The starting design was a 63-residue minibinder with three helices, directed against bis(5'-nucleosyl)-tetraphosphatase [asymmetrical] from Brachionus. Structures and outcomes here were all computed, so every statement about binding is a prediction with no measurement behind it.

Target sequence: MSNRLASGIILFRKVLGSIEYLLLQTSYGINHWTPPKGHLDDGEDFLTAAIRETREEAGLEFNEDYALLSNECTVESNYVIDDKIPKRVVYWIAEMKNADREIKLSDEHIKYGWFRLNDACDIVQYEEMKKVLIKADAFIINRIKH

Starting design: PPPGFYDDMVRAFRERFGAAAASPALSPRGRERERLRLARRFFPEFLFLDNDDLDDLLQAPLQ

Structure prediction before any mutation:
């Protein structure tokens, strides 16, 4: 099985004029911080996987709890494990419909938080994730001007 | 980590746990969870990888 594709959703909310991003802390490893994400299942497209992983890991339902900024607006994380295994993770960007919505974690995560960009970049361990968050923030700011 | 850092660990993992992690009694999700559990339990170097990355590493062809 060569399932090296993954996707997720960068969820944001607006609180008192600030944009905050949802990050989940894993219960395993070095307790990584990321948006909801995971591998595509067999036959699944990227968006379907992103929505499923967000439901599974954060308890959030597409359209009920959040709306995509755009169906075409994605940012990608591209990196290589052990200089041999290329990885590609595609993220959609979505706004929470209710900023106070409770996040319901699965057993794969121990806590969550809402972070402004600088704090989100400080807490994520993967450097490529920092680049993804910065790109997502730029898309959001540009979209707000419309 | 340096190139090939995980090769010996992946080889050791497959030799010791390959049959258990491929058990037909487990669902595909169950096999993934068992692989990840065993890998982290016995090879602390794998703690730096999240589940998606570790599973891809454990299933990639060795060089």
């Amino acid at each position: 099985m060569s399932n090296r594709l993954a996707s997720g959703i960068i969820l944001f909310r607006k609180v008192l004029g600030s944009i905050e991003y949802l990050l989940l802390q894993t219960s395993y490893g070095i307790n990584h911080w990321t948006p909801p994400k995971g591998h595509l299942d067999d036959g699944e497209d990227f968006l379907t996987a992103a929505i499923r992983e967000t439901r599974e890991e954060a308890g959030l339902e597409f359209n009920e709890d959040y709306a995509l900024l755009s169906n075409e607006c994605t940012v990608e994380s591209n990196y290589v494990i052990d200089d041999k295994i290329p990885k590609r993770v595609v993220y959609w960007i979505a706004e929470m419909k209710n900023a106070d919505r409770e996040i319901k974690l699965s057993d794969e995560h121990i806590k969550y938080g809402w972070f402004r960009l600088n704090d989100a970049c400080d807490i994520v361990q993967y450097e490529e994730m920092k680049k993804v968050l910065i790109k997502a923030d730029a898309f959001i700011i540009n979209r707000i001007k419309h | 980590p340096p190139p090939g850092f995980y090769d010996d660990m992946v080889r050791a993992f497959r030799e010791r746990f390959g049959a258990a992690a491929a058990s037909p009694a487990l669902s595909p999700r169950g096999r993934e969870r068992e692989r990840l559990r065993l890998a982290r339990r016995f090879f602390p170097e794998f703690l730096f990888l999240d589940n998606d990355d570790l599973d891809d590493l454990l299933q990639a062809p060795l060089q």

The binder's acidic third helix lay against the target's Lys37, His39 and Lys87, and the loop leading into it ran along the target's Gly29 to His32. Arginines on the second helix paired with the target's Asp107 and Glu108, while the N-terminal end rested near the target's Asp82. Each trial made substitutions in the working design, the best binder up to that point, and was compared with it.

Trial 1 changed arginine 40 to lysine and aspartate 53 to glutamate. Arg40 had rested on the target's Tyr28, while Asp53 hydrogen-bonded to the target's Tyr79 and Tyr126, touched Ile81 and formed a salt bridge with Lys87. The variant lost on predicted affinity. It had no reliable pose. Both charges were preserved, so side-chain shape or reach may have mattered.

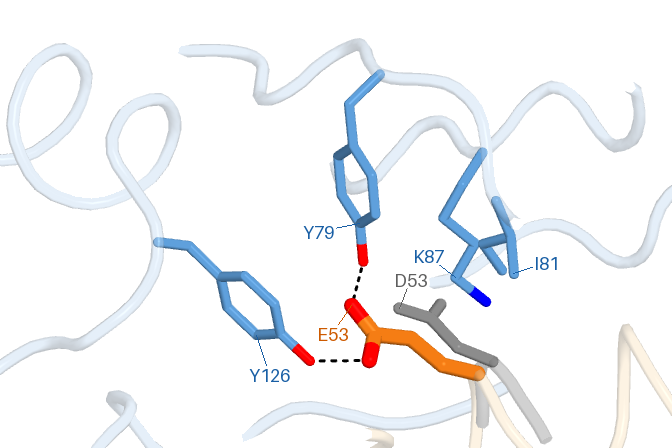
Aspartate 53 to glutamate, with the old side chain gray, the new one orange and the target's Tyr79, Ile81, Lys87 and Tyr126 blue. Throughout, dashed lines are the polar contacts of just the one model drawn; only those that persist from model to model count as bonds in the text.

Trial 2 changed phenylalanine 48 to tyrosine, where the loop touched the target's Ile30, and aspartate 53 to tyrosine, in the same polar cluster. Swapping these in left a weaker predicted binder. Its placement was uncertain, but a bulky neutral ring at 53 could not have kept the salt bridge to the target's Lys87.

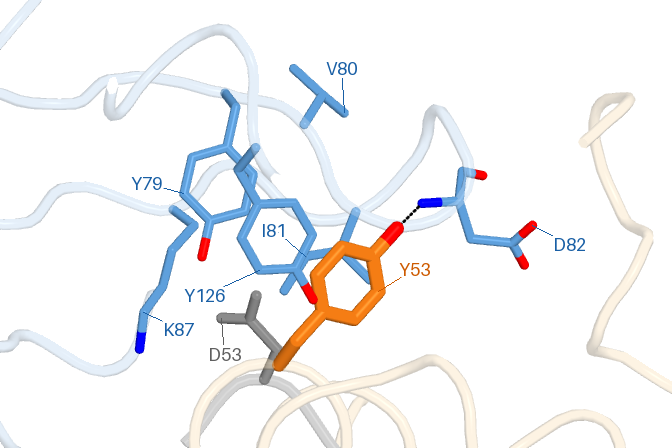
Aspartate 53 to tyrosine, near the target's Tyr79, Ile81, Lys87 and Tyr126.

Trial 3 changed asparagine 51 to phenylalanine and aspartate 52 to tryptophan. Asn51 had a backbone hydrogen bond with the target's Tyr28, and Asp52 paired with the target's Lys37 beside Gly38 and His39. The computed verdict was detrimental. No dependable pose emerged, perhaps because two large rings crowded a polar site and removed a charge.

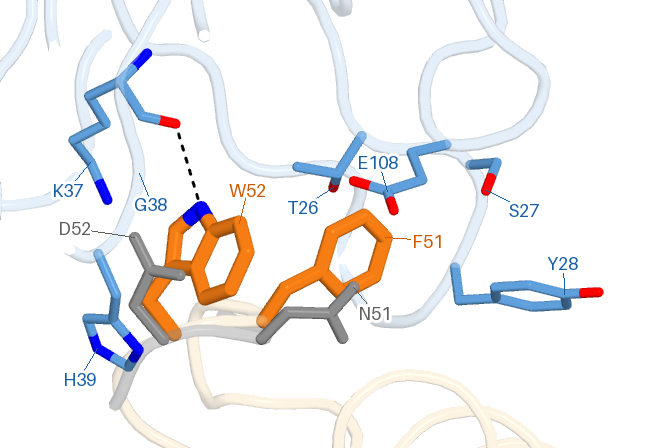
Asparagine 51 to phenylalanine and aspartate 52 to tryptophan, near the target's Tyr28, Lys37 and His39.

Trial 4 changed methionine 9 to leucine, at a first-helix position without steady target contact, and arginine 40 to tyrosine, beside the target's Tyr28. The variant was predicted to engage the target more strongly, and became the working design. Tyr40 covered the target's Tyr28 and Gly29, while Leu9 stayed off the interface. The binder's Leu36 also reached Tyr28 and Phe48 gained a backbone hydrogen bond with the target's His32, although the N-terminal residues lost contacts. Broader packing may have helped, but neither substitution was tested alone.

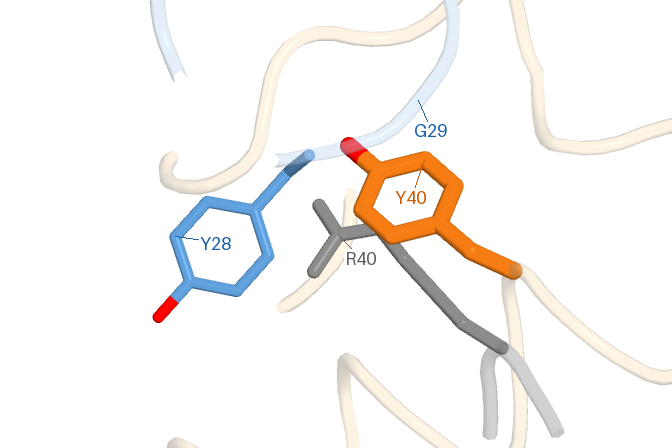
Arginine 40 to tyrosine, beside the target's Tyr28 and Gly29.

Trial 5 changed arginine 29 to alanine and leucine 57 to isoleucine. Arg29, on the second helix, had formed a salt bridge with the target's Glu108, and Leu57 had initially leaned on the target's Ile85. Predicted binding was sharply down. The complex could not be placed reliably. Alanine removed a charge pair, and β-branched isoleucine may have suited the third helix less well.

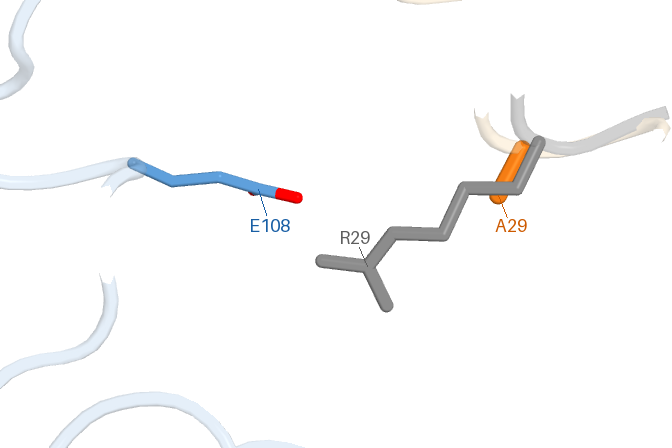
Arginine 29 to alanine, overlaid on the earlier design's pose near the target's Glu108.

Trial 6 again changed arginine 29 to alanine, now with leucine 49 to phenylalanine. Leu49, in the loop, had only grazed the target's His32, Ile81 and Tyr126. This variant lost heavily on predicted affinity. It too lacked a convincing pose, which cast suspicion on the shared loss of Arg29.

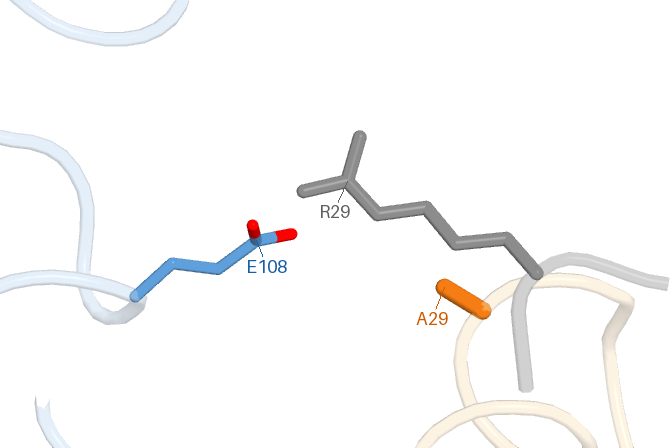
Arginine 29 to alanine, set on the earlier design's pose beside the target's Glu108.

Trial 7 changed tyrosine 40 to arginine, reversing the substitution over the target's Tyr28 and Gly29, and leucine 47 to isoleucine. Leu47 had touched the target's Gly29 and made a backbone-to-backbone hydrogen bond with Ile30. The swap left an about equally good predicted binder, and the working design stood. Ile47 kept that bond and added side-chain contact with Ile30, while Arg40 met only Tyr28. Either the effects offset each other or the ring at 40 mattered little.

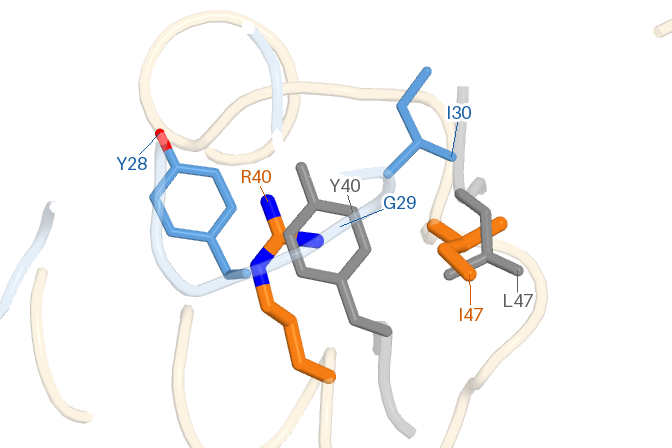
Leucine 47 to isoleucine and tyrosine 40 to arginine, along the target's Tyr28, Gly29 and Ile30.

Trial 8 changed leucine 36 to methionine, next to the target's Tyr28, and aspartate 53 to glutamate, among the target's Tyr79, Lys87 and Tyr126. The pair was computed to be strongly detrimental. No trustworthy pose was found. Glutamate's extra methylene may have pushed the carboxylate past partners that aspartate reached neatly.

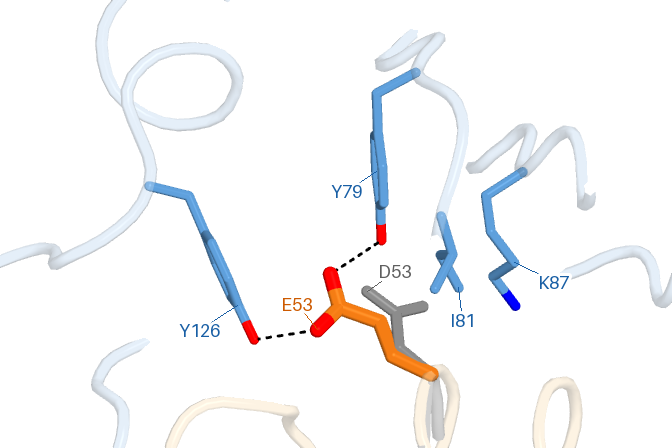
Aspartate 53 to glutamate, among the target's Tyr79, Ile81, Lys87 and Tyr126.

Trial 9 changed phenylalanine 48 to tyrosine and leucine 49 to alanine. Phe48 had lain on the target's Ile30 with its backbone bonded to His32, and Leu49 brushed the target's Ile81 and its neighbors. In the prediction, the variant engaged the target far less strongly. Its position was unresolved. Shrinking residue 49 may have left the loop unsupported, though the added hydroxyl at 48 could also have contributed.

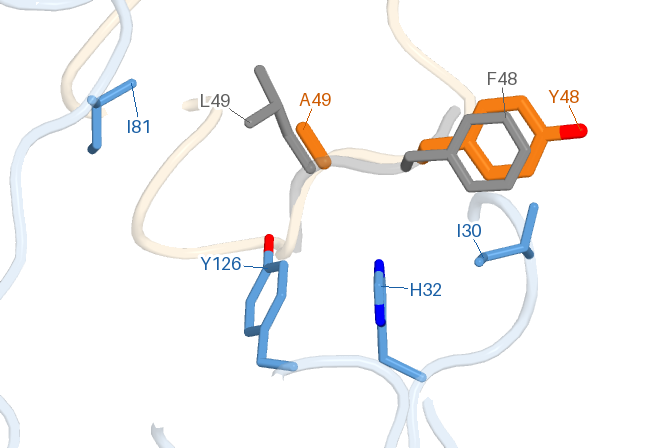
Phenylalanine 48 to tyrosine and leucine 49 to alanine, near the target's Ile30, His32, Ile81 and Tyr126.

Trial 10 changed arginine 29 to leucine and aspartate 53 to glutamate, altering the partners of the target's Glu108 and Lys87 respectively. The predicted call was that binding was far down. There was no reliable pose. Both positions had featured in earlier losses, so the blame could not be divided.

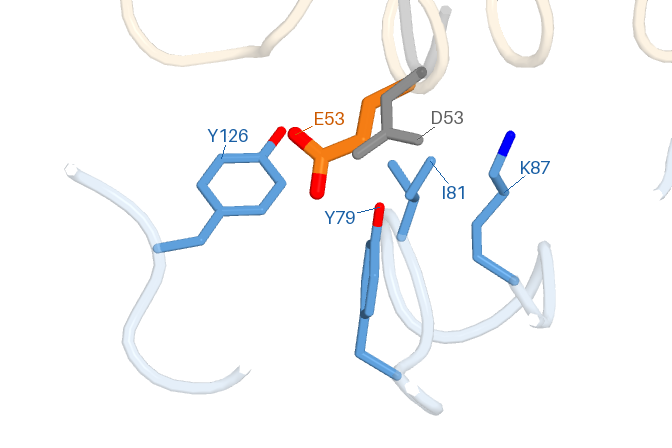
Aspartate 53 to glutamate, overlaid on the earlier design's pose with the target's Tyr79, Ile81, Lys87 and Tyr126.

Trial 11 changed tyrosine 6 to arginine, on the first helix against the target's Asp82, and leucine 47 to tryptophan, beside the target's Gly29 and Ile30. The variant roughly tied on predicted affinity and was not kept. Both new residues reproduced the old contacts. Position 47 probably accepted so large a ring because its hydrogen bond came from the backbone.

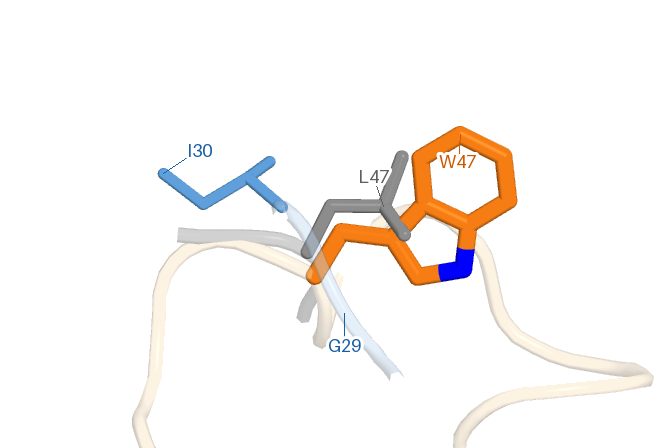
Leucine 47 to tryptophan, beside the target's Gly29 and Ile30.

Trial 12 changed aspartate 56 to tyrosine and proline 61 to phenylalanine. Asp56 had bridged the target's Arg4 and Lys87 and hydrogen-bonded to His39, while Pro61, in the tail, skimmed the target's Met1 and Lys84. Swapping these in gave a much weaker predicted binder. It found no settled pose. Removing a carboxylate from between two positive side chains was a plausible cause, as was losing the proline.

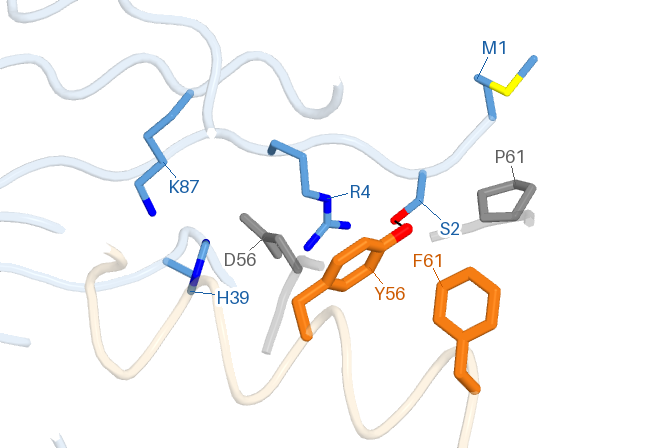
Aspartate 56 to tyrosine and proline 61 to phenylalanine, near the target's Met1, Arg4, His39 and Lys87.

Trial 13 changed leucine 47 to alanine, at the backbone bond to the target's Ile30, and leucine 49 to phenylalanine, where contact with the target had been slight. The computed verdict was strongly beneficial, and this became the working design. Ala47 kept the backbone bond and Phe49 settled against the target's Ile81. The binder's Asp50 and Asp52 gained backbone hydrogen bonds with the target's His32 and His39 respectively. The ring may have filled a hydrophobic gap, though alanine could share the credit. Phe49 had also been present in trial 6, which further implicated the loss of Arg29 there.

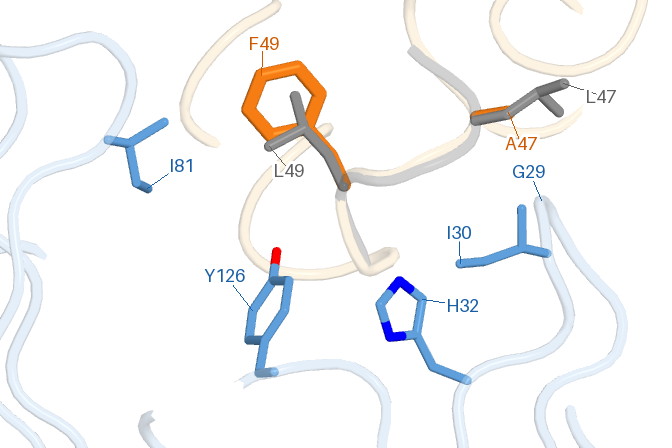
Leucine 47 to alanine and leucine 49 to phenylalanine, near the target's Gly29, Ile30, His32 and Ile81.

Trial 14 changed tyrosine 6 to arginine, against the target's Asp82, and proline 61 to leucine, which now lay on the target's Met1. The variant was predicted to engage the target much less strongly. Arg6 gained a salt bridge to Asp82, but Leu61 had no steady contact. Since Arg6 had been tolerated in trial 11, losing the rigid proline was the likelier cause.

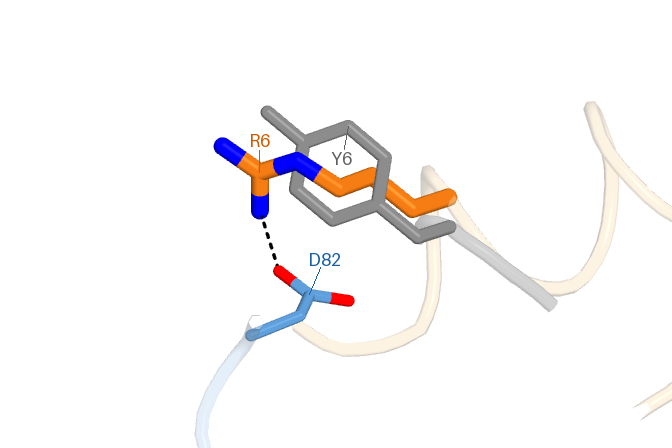
Tyrosine 6 to arginine, beside the target's Asp82.

Trial 15 changed alanine 47 to serine, beside the target's Ile30, and proline 61 to tryptophan, by the target's Met1. Predicted binding was down. Ser47 kept the backbone bond and touched the target's Gly29, but Trp61 held no lasting contact, and the binder's Asp56 traded its salt bridge with the target's Arg4 for a hydrogen bond to that residue's backbone. Proline may have helped hold the tail in place.

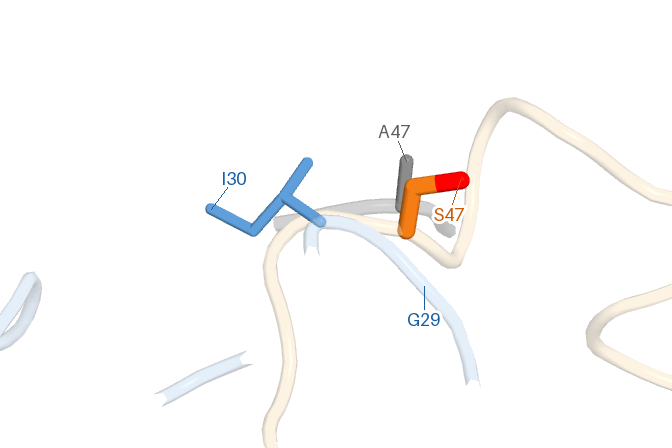
Alanine 47 to serine, beside the target's Gly29 and Ile30.

Trial 16 changed arginine 33 to serine and phenylalanine 48 to glutamine. Arg33 had paired with the target's Asp107 and Glu108, and Phe48 had covered the target's Ile30. Predicted affinity was about tied, so the working design stayed. Both salt bridges and the ring contact disappeared, while Gln48 kept the backbone bond to the target's His32. Those side-chain contacts apparently contributed little.

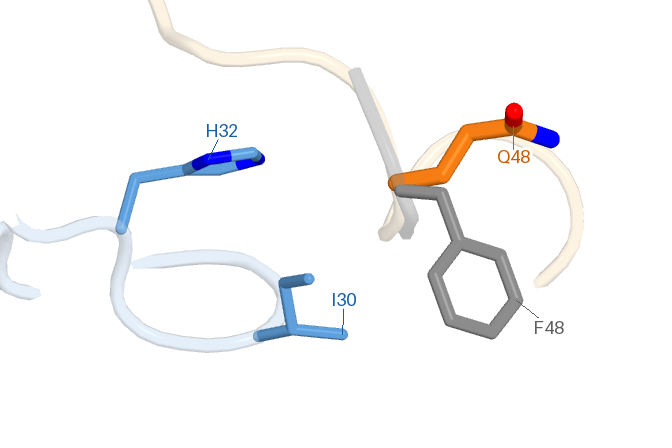
Phenylalanine 48 to glutamine, near the target's Ile30 and His32.

Trial 17 changed arginine 33 to tyrosine, at the same acidic pair, and tyrosine 40 to threonine, over the target's Tyr28 and Gly29. The swap left a weaker predicted binder. Tyr33 hydrogen-bonded to the target's Glu108, while Thr40 touched only Gly29. As serine had been tolerated at 33, the short side chain's lost contact with Tyr28 was a reasonable suspect.

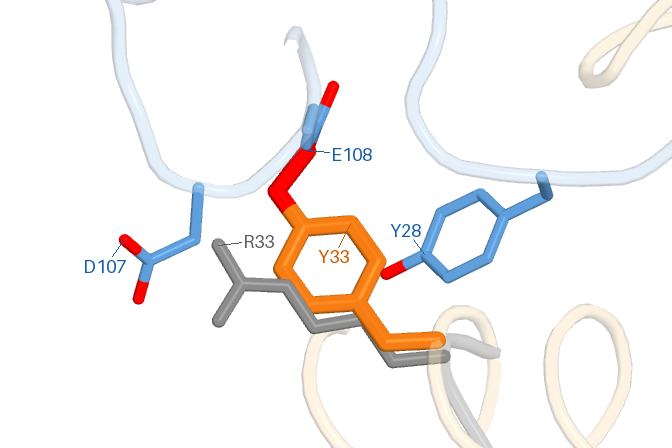
Arginine 33 to tyrosine, with the target's Tyr28, Asp107 and Glu108.

Trial 18 changed asparagine 51 to aspartate and glutamine 59 to threonine, both on the third helix. They had only grazed the target's Tyr28 and Arg4 respectively. The pair was computed to be beneficial and entered the working design. Asp51 met the target's Thr26, and Thr59 hydrogen-bonded to Arg4. The binder's Asp52 added a salt bridge with the target's Lys87, and its Glu32 and Asp55 reached the target's His39. Extra negative charge may have suited this basic surface, though the substitutions were not separated.

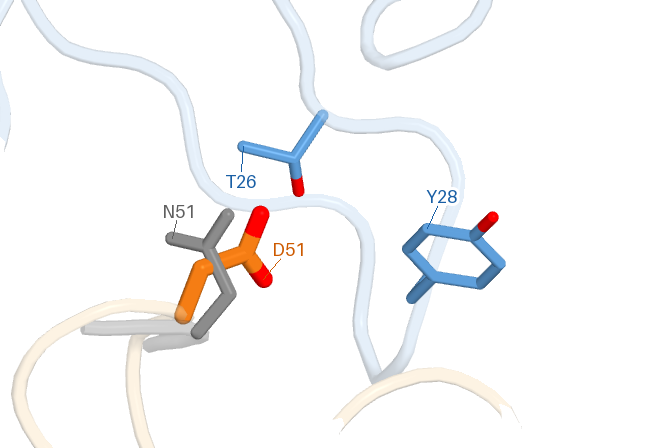
Asparagine 51 to aspartate, near the target's Thr26 and Tyr28.

Trial 19 changed aspartate 55 to asparagine and aspartate 56 to asparagine. Both had touched the target's His39, and Asp56 also bridged the target's Arg4 and Lys87. The variant was predicted to engage the target far less strongly. No credible pose remained. Asparagine is nearly the same size as aspartate, so the lost charge was the likely reason.

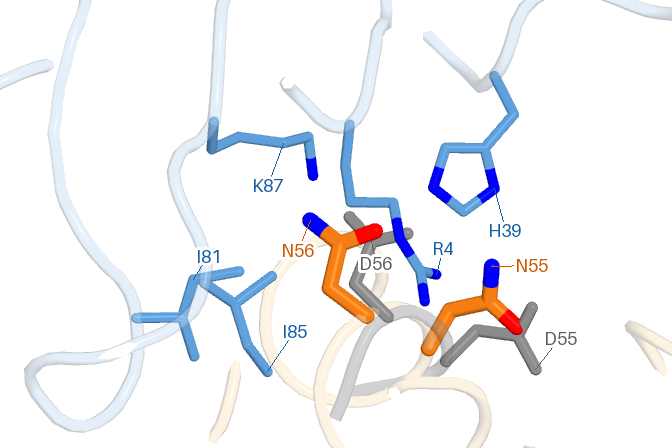
Aspartate 55 to asparagine and aspartate 56 to asparagine, overlaid on the earlier design's pose near the target's Arg4, His39 and Lys87.

The best design was the one from trial 18, carrying Leu9, Tyr40, Ala47, Phe49, Asp51 and Thr59. It was predicted to bind far better than the start, with a confidently modelled interface.

Final design: PPPGFYDDLVRAFRERFGAAAASPALSPRGRERERLRLAYRFFPEFAFFDDDDLDDLLTAPLQ

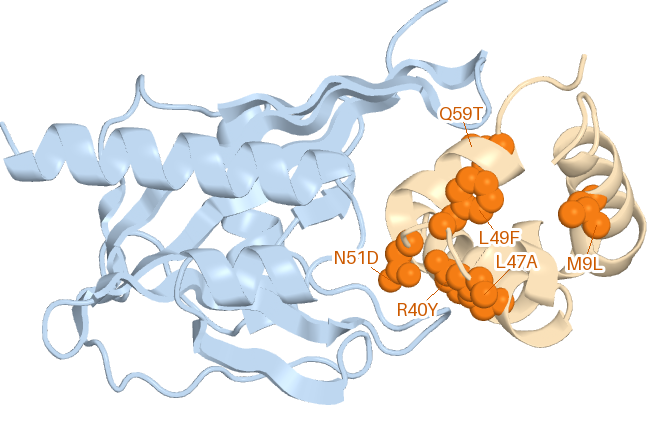
The whole final complex, with the target pale blue, the binder pale orange and side chains that differ from the start as orange spheres.

The predictions favored an acidic third helix with short side chains: Asp52 facing the target's Lys37 and Lys87, Asp53 among its Tyr79, Lys87 and Tyr126, and Asp56 between its Arg4 and Lys87. Asp50 also paired with the target's Lys37, and Asp51 with Thr59 was a useful addition. In the loop, they favored backbone bonds to the target's Ile30 and His32, and Ala47 together with Phe49 against the target's Ile81. They also favored a residue at 40 able to reach the target's Tyr28, proline at 61, and arginine at 29, which ended up paired with the target's Asp41 and Glu56.

Positions 33 and 47 appeared more forgiving, and 48 accepted glutamine, although both variants with tyrosine there lost. The things to avoid were lengthening or neutralizing the third helix's aspartates, shrinking residue 49, and replacing Arg29 or Pro61, each an inference from substitutions made in pairs.